# Side chain swaps in a minibinder against a DUF433 protein

The target is a DUF433 domain-containing protein from a Poribacteria bacterium: MDLRDYFDFIDDTSIRIKGHRVYIDEVLEEHLKGKAPEEILYCFKNLPLEKIYATLLYYEVNKVEIDAYLQRVRQYHEKSRQEWQTTQGPTLAIVEERNRLKKERERLIAEGKFDPILDRPAS

The starting design is a minibinder of 75 residues: SIMTPGELQALMKQYEDLQDKFMEALLKWLKENDLTLDVFKKQITHGRIQLPEESQEMLAEIKRMHDEIQRQLNQ

Co-folded model of the target and the binder:
Amino acid sequence: MDLRDYFDFIDDTSIRIKGHRVYIDEVLEEHLKGKAPEEILYCFKNLPLEKIYATLLYYEVNKVEIDAYLQRVRQYHEKSRQEWQTTQGPTLAIVEERNRLKKERERLIAEGKFDPILDRPAS
Amino acid sequence: SIMTPGELQALMKQYEDLQDKFMEALLKWLKENDLTLDVFKKQITHGRIQLPEESQEMLAEIKRMHDEIQRQLNQ
Repeated sequence: MDLRDYFDFIDDTSIRIKGHRVYIDEVLEEHLKGKAPEEILYCFKNLPLEKIYATLLYYEVNKVEIDAYLQRVRQYHEKSRQEWQTTQGPTLAIVEERNRLKKERERLIAEGKFDPILDRPAS
Repeated sequence: SIMTPGELQALMKQYEDLQDKFMEALLKWLKENDLTLDVFKKQITHGRIQLPEESQEMLAEIKRMHDEIQRQLNQ
């Protein structure tokens, strides 16, 4: 069994772990933060420890190539992050923090500007 | 144009309901795809994954409602 068989080499910025929506840079960044393999296991749903170790071993054996890959990924992600922040990113952040306008509606009811009968839950 | 208080209140309730539906659908889709929210947010920011088309449409409508509500509240 070749260690490369654990991965799909999609392009210069995308090496993905076979059978998962997880890229090796995502695993390696947690490793480089100092997380043990068992801690990395908790970061990724249904990623078995075998594939985490395969990723770490592949990195150790191919450090020069994978360090260059990680550098390319960081540059590509910076461009993608800027596009995300000007398109759907701000709206997703609003949805995650959705309580502000709900509290505003509740305040307007309390001030008599909105009708509490109109705010009743649908049965 | 200026909405009546009842119209604005109804729009704000519809907006809240749509946000809840969006998050419920997103979390279900993440579970079905073995993704945590943290991993999803990294991948979408990095251009490696896209929201499902239905979720993108919901997010666009949420944005339109948000902007209209803000416009009305600032009058």

The site has two main parts. One is a polar patch formed by target residues R21, Y23, D25 and E26. The other is a helical stretch running from Y76 and H77, past the nonpolar W84, L92 and V95, to the charged E96, R98 and K102. The binder meets them with three helices and their connecting loops.

All structures here are computed, and each outcome reflects a model's assessment of the predicted interface rather than a measurement. Each variant is built on the incumbent, the best design so far, and compared with it. Swaps always refer to binder residues.

## Helix 2 and its flanking loops

What does T36M+R48I do to the starting design? It is predicted to be strongly deleterious. The binder's R48 normally reaches from a loop to form salt bridges with target D25 and E26, lie against Y23, and hydrogen-bond to Y69 and the T13 backbone. Binder T36 only grazes target K45. Isoleucine cannot supply arginine's polar bonds, a plausible cause, but the variant has no reliable pose in which to check this.

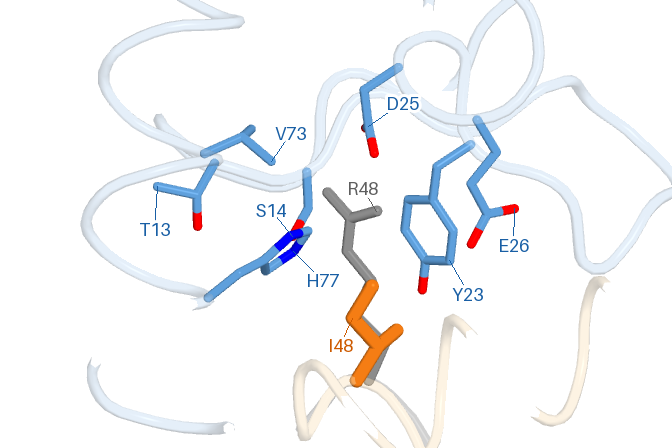
R48I, with the variant laid onto the incumbent's pose, shows the old side chain in gray, the new in orange and target residues including Y23, D25 and E26 in blue. The close-ups each come from a single predicted structure, whose polar contacts are dashed; a bond that most other predictions lack is treated as absent in the text.

How does F40I+K63R fare? The pair is computed to be highly unfavorable. F40 on helix 2 only brushes target L92, and K63 on helix 3 is just as lightly involved with target T91. The variant cannot be placed with confidence, and those faint contacts do not explain so large a loss.

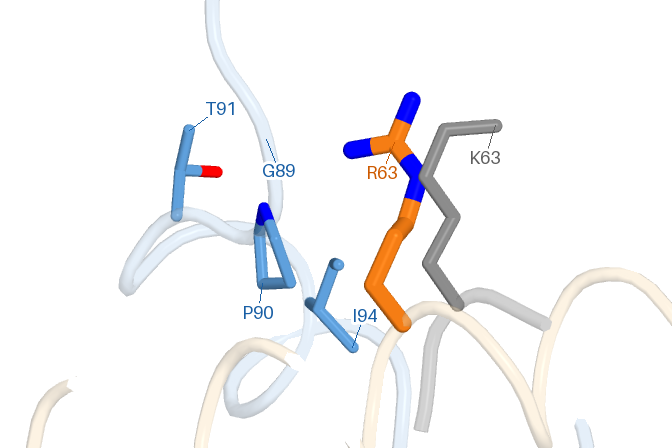
K63R is shown beside target G89, P90, T91 and I94.

What about L35V+L37D, where the first loop enters helix 2? This variant is predicted to be strongly deleterious. Binder L35 rests on target R21 and L37 skims target E96, whereas neither replacement holds a contact. The salt bridge from binder K41 to target E96 also disappears. Valine may be too short, and aspartate may be repelled by E96, though their effects cannot be separated.

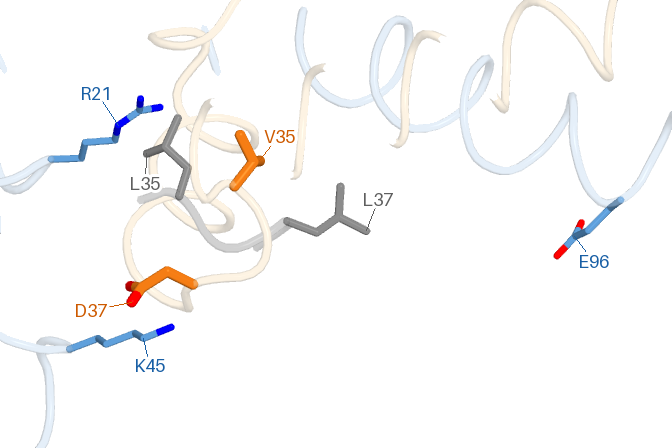
L35V and L37D appear with target R21, K45 and E96.

How does D34G+R48H compare? It is computed to be unfavorable. Glycine gives up the hydrogen bond from binder D34 to target N46. Histidine still lies against target Y23 but makes none of arginine's salt bridges or hydrogen bonds. Being shorter and mostly uncharged, it is probably a poorer partner for the target's D25 and E26.

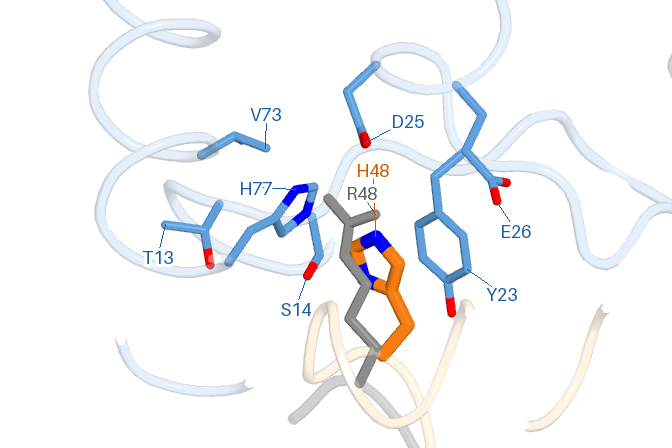
R48H is shown among target T13, Y23, D25 and E26.

What happens with T45H+H46L at the end of helix 2? The change is predicted to be deleterious. Both new residues touch the target, H45 at H77, R81 and W84, and L46 at Y76 and H77. However, position 45 loses its backbone hydrogen bond to target R81, and leucine cannot reproduce histidine's bond to target H77. The new packing may not make up for those polar links.

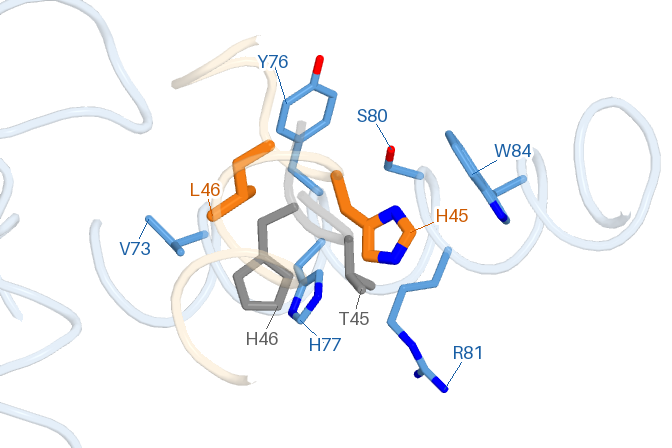
T45H and H46L appear with target Y76, H77, S80, R81 and W84.

And I44L+R48Q? Together they are computed to be very unfavorable. Binder I44 sits against target W84, which leucine hardly reaches, and Q48 keeps none of arginine's contacts. The whole binder shifts, separating its F22 from target L92 and V95. Losing the positive charge beside the acidic patch may loosen the arrangement, although the altered shape at 44 could contribute.

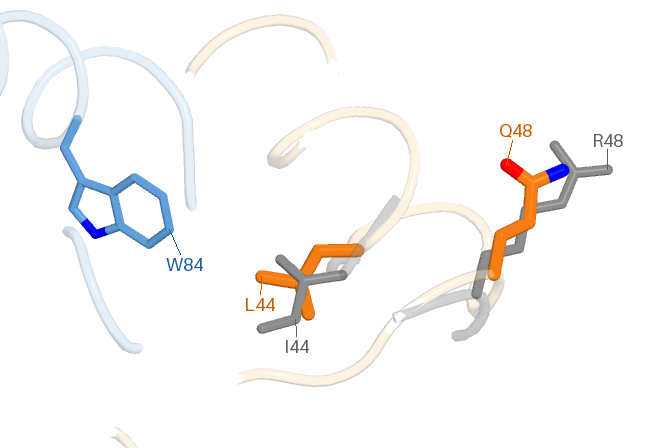
R48Q and I44L are shown with target W84, the old binder laid onto the new pose.

## Helices 1 and 3

What is the effect of K13T+L59R? It is predicted to be strongly deleterious. Binder position 13 exchanges a hydrogen bond with the target's D119 backbone for one with R105. R59 touches target Q88 and T91 just as leucine does, while contacts along helix 1 rearrange. A charge may be costly where leucine packs, but the contacts leave the cause unclear.

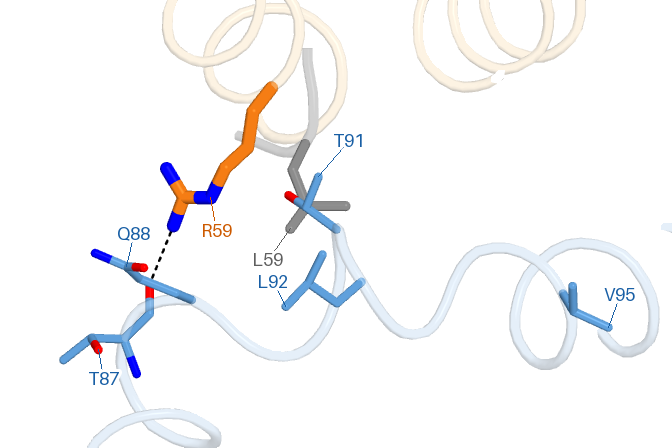
L59R is shown with target Q88, T91, L92 and V95.

Where does N33Q+Q70D leave the design? This pair is predicted to be beneficial and becomes the incumbent. On helix 3, D70 turns a hydrogen bond with target R100 into a salt bridge. On helix 1, Q33 only grazes target R21, to which asparagine is hydrogen-bonded. The added charge pairing is a possible reason for the gain, but neither swap is tested alone.

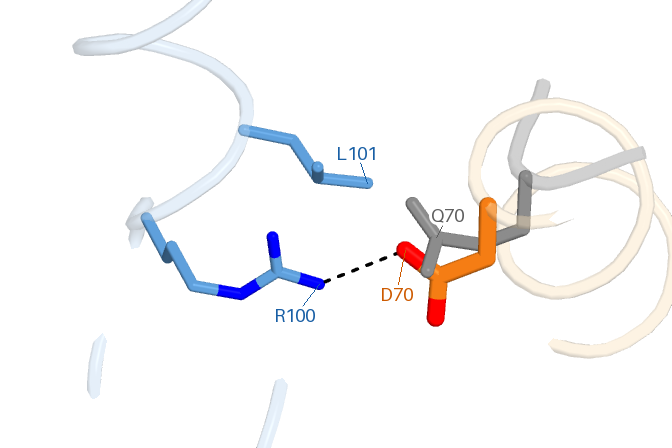
Q70D appears beside target R100 and L101.

## The polar patch and the second loop

What does Q43Y+Q50R do on this background? It is computed to be favorable, and both swaps carry forward. Y43 keeps glutamine's hydrogen bonds to target E26 and the R21 backbone, and packs against R21 as well as Y23 and E26. A broad ring with a polar tip seems to suit this patch. R50, like the glutamine before it, has no lasting contact. Nearby, binder K42 moves its salt bridge from target E30 to E26, and the backbone of binder G47 bonds to target Y76.

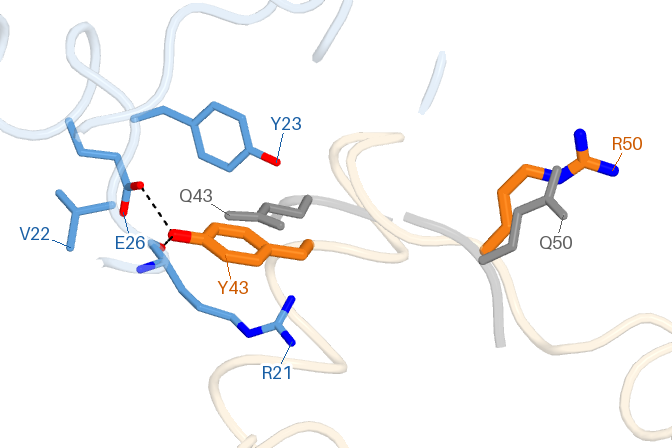
Q43Y and Q50R are shown with target R21, V22, Y23 and E26.

How does the incumbent take T45W+R48S? The result is predicted to be severely deleterious, and no dependable pose emerges. In the incumbent, T45 sits backbone to backbone with target R81, while R48 pairs with target D25 and bonds to the T13 backbone. Serine lacks that reach and charge, and tryptophan may crowd the helix end. Either could be responsible.

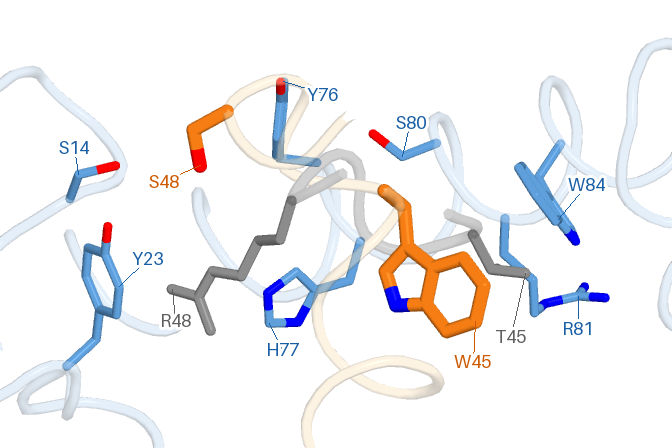
T45W and R48S appear with target Y23, H77, S80, R81 and W84.

## The target's helical stretch

What comes of Q19Y+M23L on helix 1? The combination is computed to be strongly unfavorable. Y19 gains hydrogen bonds to the target backbone at L92 and V95, but L23 loses methionine's contacts with target V95 and N99. Binder F22 also leaves V95, and the bridge from binder K41 to target E96 breaks. The new bonds apparently fail to offset the disruption around them.

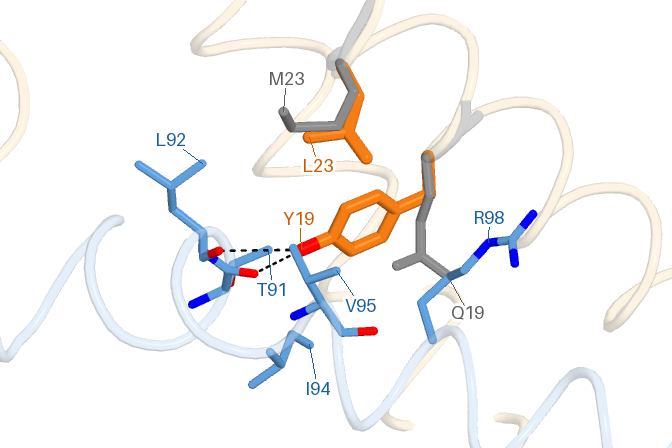
Q19Y and M23L are shown near target L92, I94, V95 and R98, with the old binder laid onto the new pose.

How about F22W+G47A? This too is predicted to be highly deleterious. W22 meets the same target residues as phenylalanine, L92 and V95. In the loop, A47 leans on target Y76, and its backbone bonds to S80 in place of Y76. Glycine may permit a loop shape that alanine resists, or the larger ring may nudge helix 3, which loses contacts with target Q88 and T91. The size of the loss is not obvious from these changes.

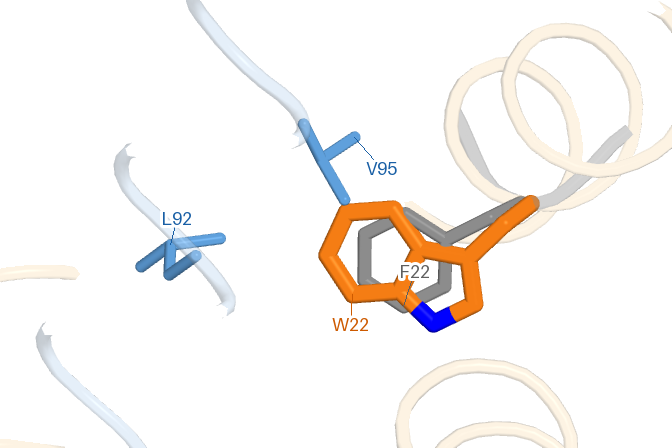
F22W appears with target L92 and V95, the old binder laid onto the new pose.

What follows from L37Y+I62V? The variant is predicted to be beneficial and takes over as incumbent. Y37 keeps leucine's packing against target E96 and adds a hydrogen bond to it. The smaller V62 stays on target T91 but lets go of V95. Binder M23 now reaches target E96, and binder K41 reaches target L92, suggesting that the two swaps together seat the helices more snugly.

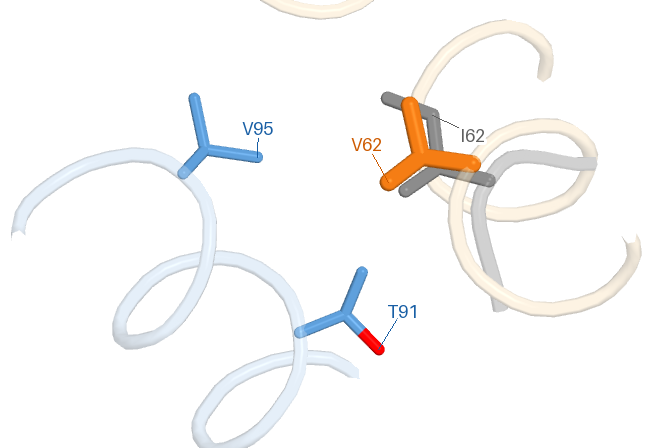
I62V is shown beside target T91 and V95.

## The helix ends and adjoining loops

What do Q33W+L51S change? They are computed to be very unfavorable, leaving the binder's placement uncertain. In the current incumbent, Q33 hydrogen-bonds to target R21 through both backbone and side chain, and tryptophan lacks its side chain oxygen. Binder L51 only skims target W84 and Q88, though it might support the binder's own fold. Both explanations are tentative.

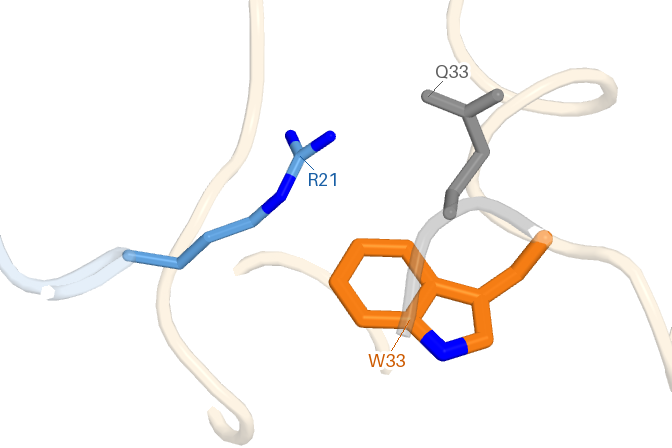
Q33W appears beside target R21, with the variant laid onto the incumbent's pose.

How does T45P+H46R perform? It is predicted to be deleterious. Proline keeps the backbone bond to target R81 and adds contacts with S80 and W84. R46 stays against target H77 but loses histidine's hydrogen bond to R81, and may be repelled by that fellow arginine. Farther off, the binder's N-terminal end gains contacts with target F114, while binder D20 loses its salt bridge to target K102.

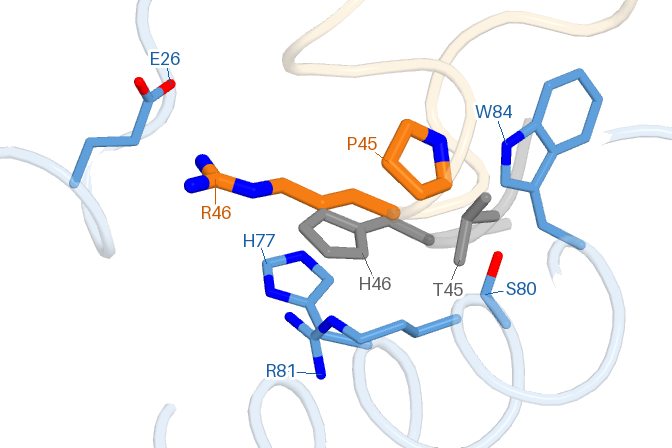
T45P and H46R are shown with target E26, H77, S80, R81 and W84.

## Around target L92, I94 and R98

What is the outcome of E16A+H66W? It is predicted to be neutral, so the incumbent stays. Binder E16 rests against target R98, which alanine scarcely reaches, and W66 gives up histidine's contact with target I94. Both contacts appear dispensable, unless the swaps have opposing effects that cancel.

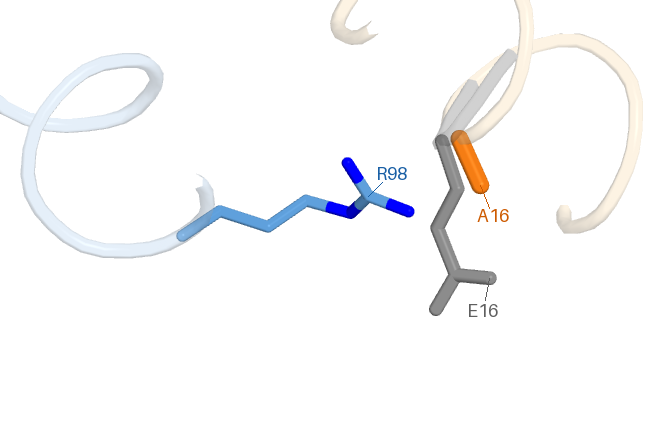
E16A is shown next to target R98.

And what of F40Y+L59R? The pair is computed to be strongly unfavorable, with no trustworthy pose. In the incumbent, both F40 and L59 touch target L92, and L59 also meets target Q88 and T91. The swaps bring a hydroxyl and a charge to a contact built on nonpolar side chains, where burying either is likely to be costly.

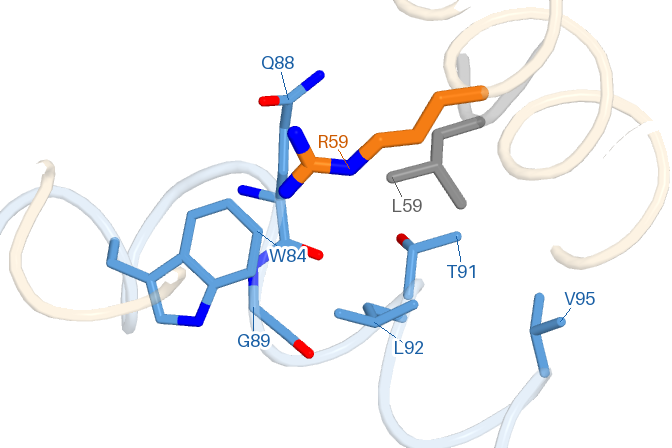
L59R appears with target W84, Q88, T91, L92 and V95, the variant laid onto the incumbent's pose.

## The interface as a whole

The best design carries N33Q+L37Y+Q43Y+Q50R+I62V+Q70D and is computed to be far more favorable than the start, with a confidently predicted interface: SIMTPGELQALMKQYEDLQDKFMEALLKWLKEQDLTYDVFKKYITHGRIRLPEESQEMLAEVKRMHDEIDRQLNQ

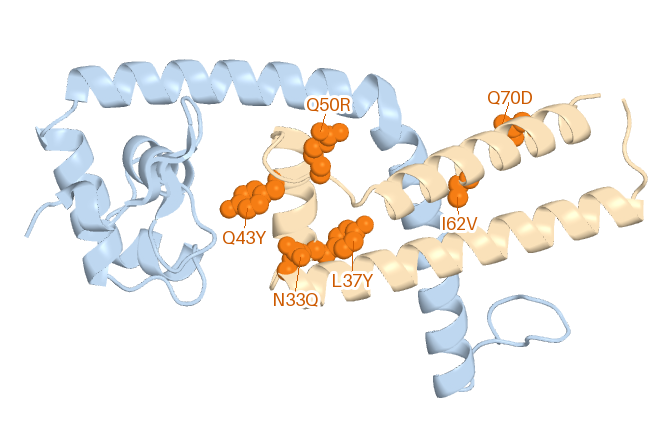
The whole final complex shows the target in pale blue and the binder in pale orange, with side chains that differ from the start as orange spheres.

Because the swaps come in pairs, preferences at single positions are inferences. At the polar patch, the predictions favor arginine at binder position 48, long enough to lie on target Y23 and pair with D25. Every variant that replaces it loses ground. They also favor a tyrosine at 43 that bonds to target E26 and the R21 backbone, supported by binder Q33, L35 and K42. Next to these, the binder's I44, T45, H46 and G47 fit the target from Y76 to W84, partly through backbone hydrogen bonds, and no variant that alters them is predicted to help.

Along target T91, L92 and V95, the predictions favor nonpolar side chains, supplied by binder F22, M23, F40, L59 and V62. Polar partners belong at the rim, with binder Y37 and K41 on target E96, and binder D20 between target R98 and K102. Binder positions 16 and 66 look more tolerant, and R50 and D70 have no steady contact in the final complex, so their contribution is uncertain.

The predictions argue against an acid at binder position 37, arginine at 59, and extra bulk at 19, 22 or 45. Overall, they favor side chains that preserve the existing hydrogen bonds and nonpolar packing while adding a compatible contact beside them.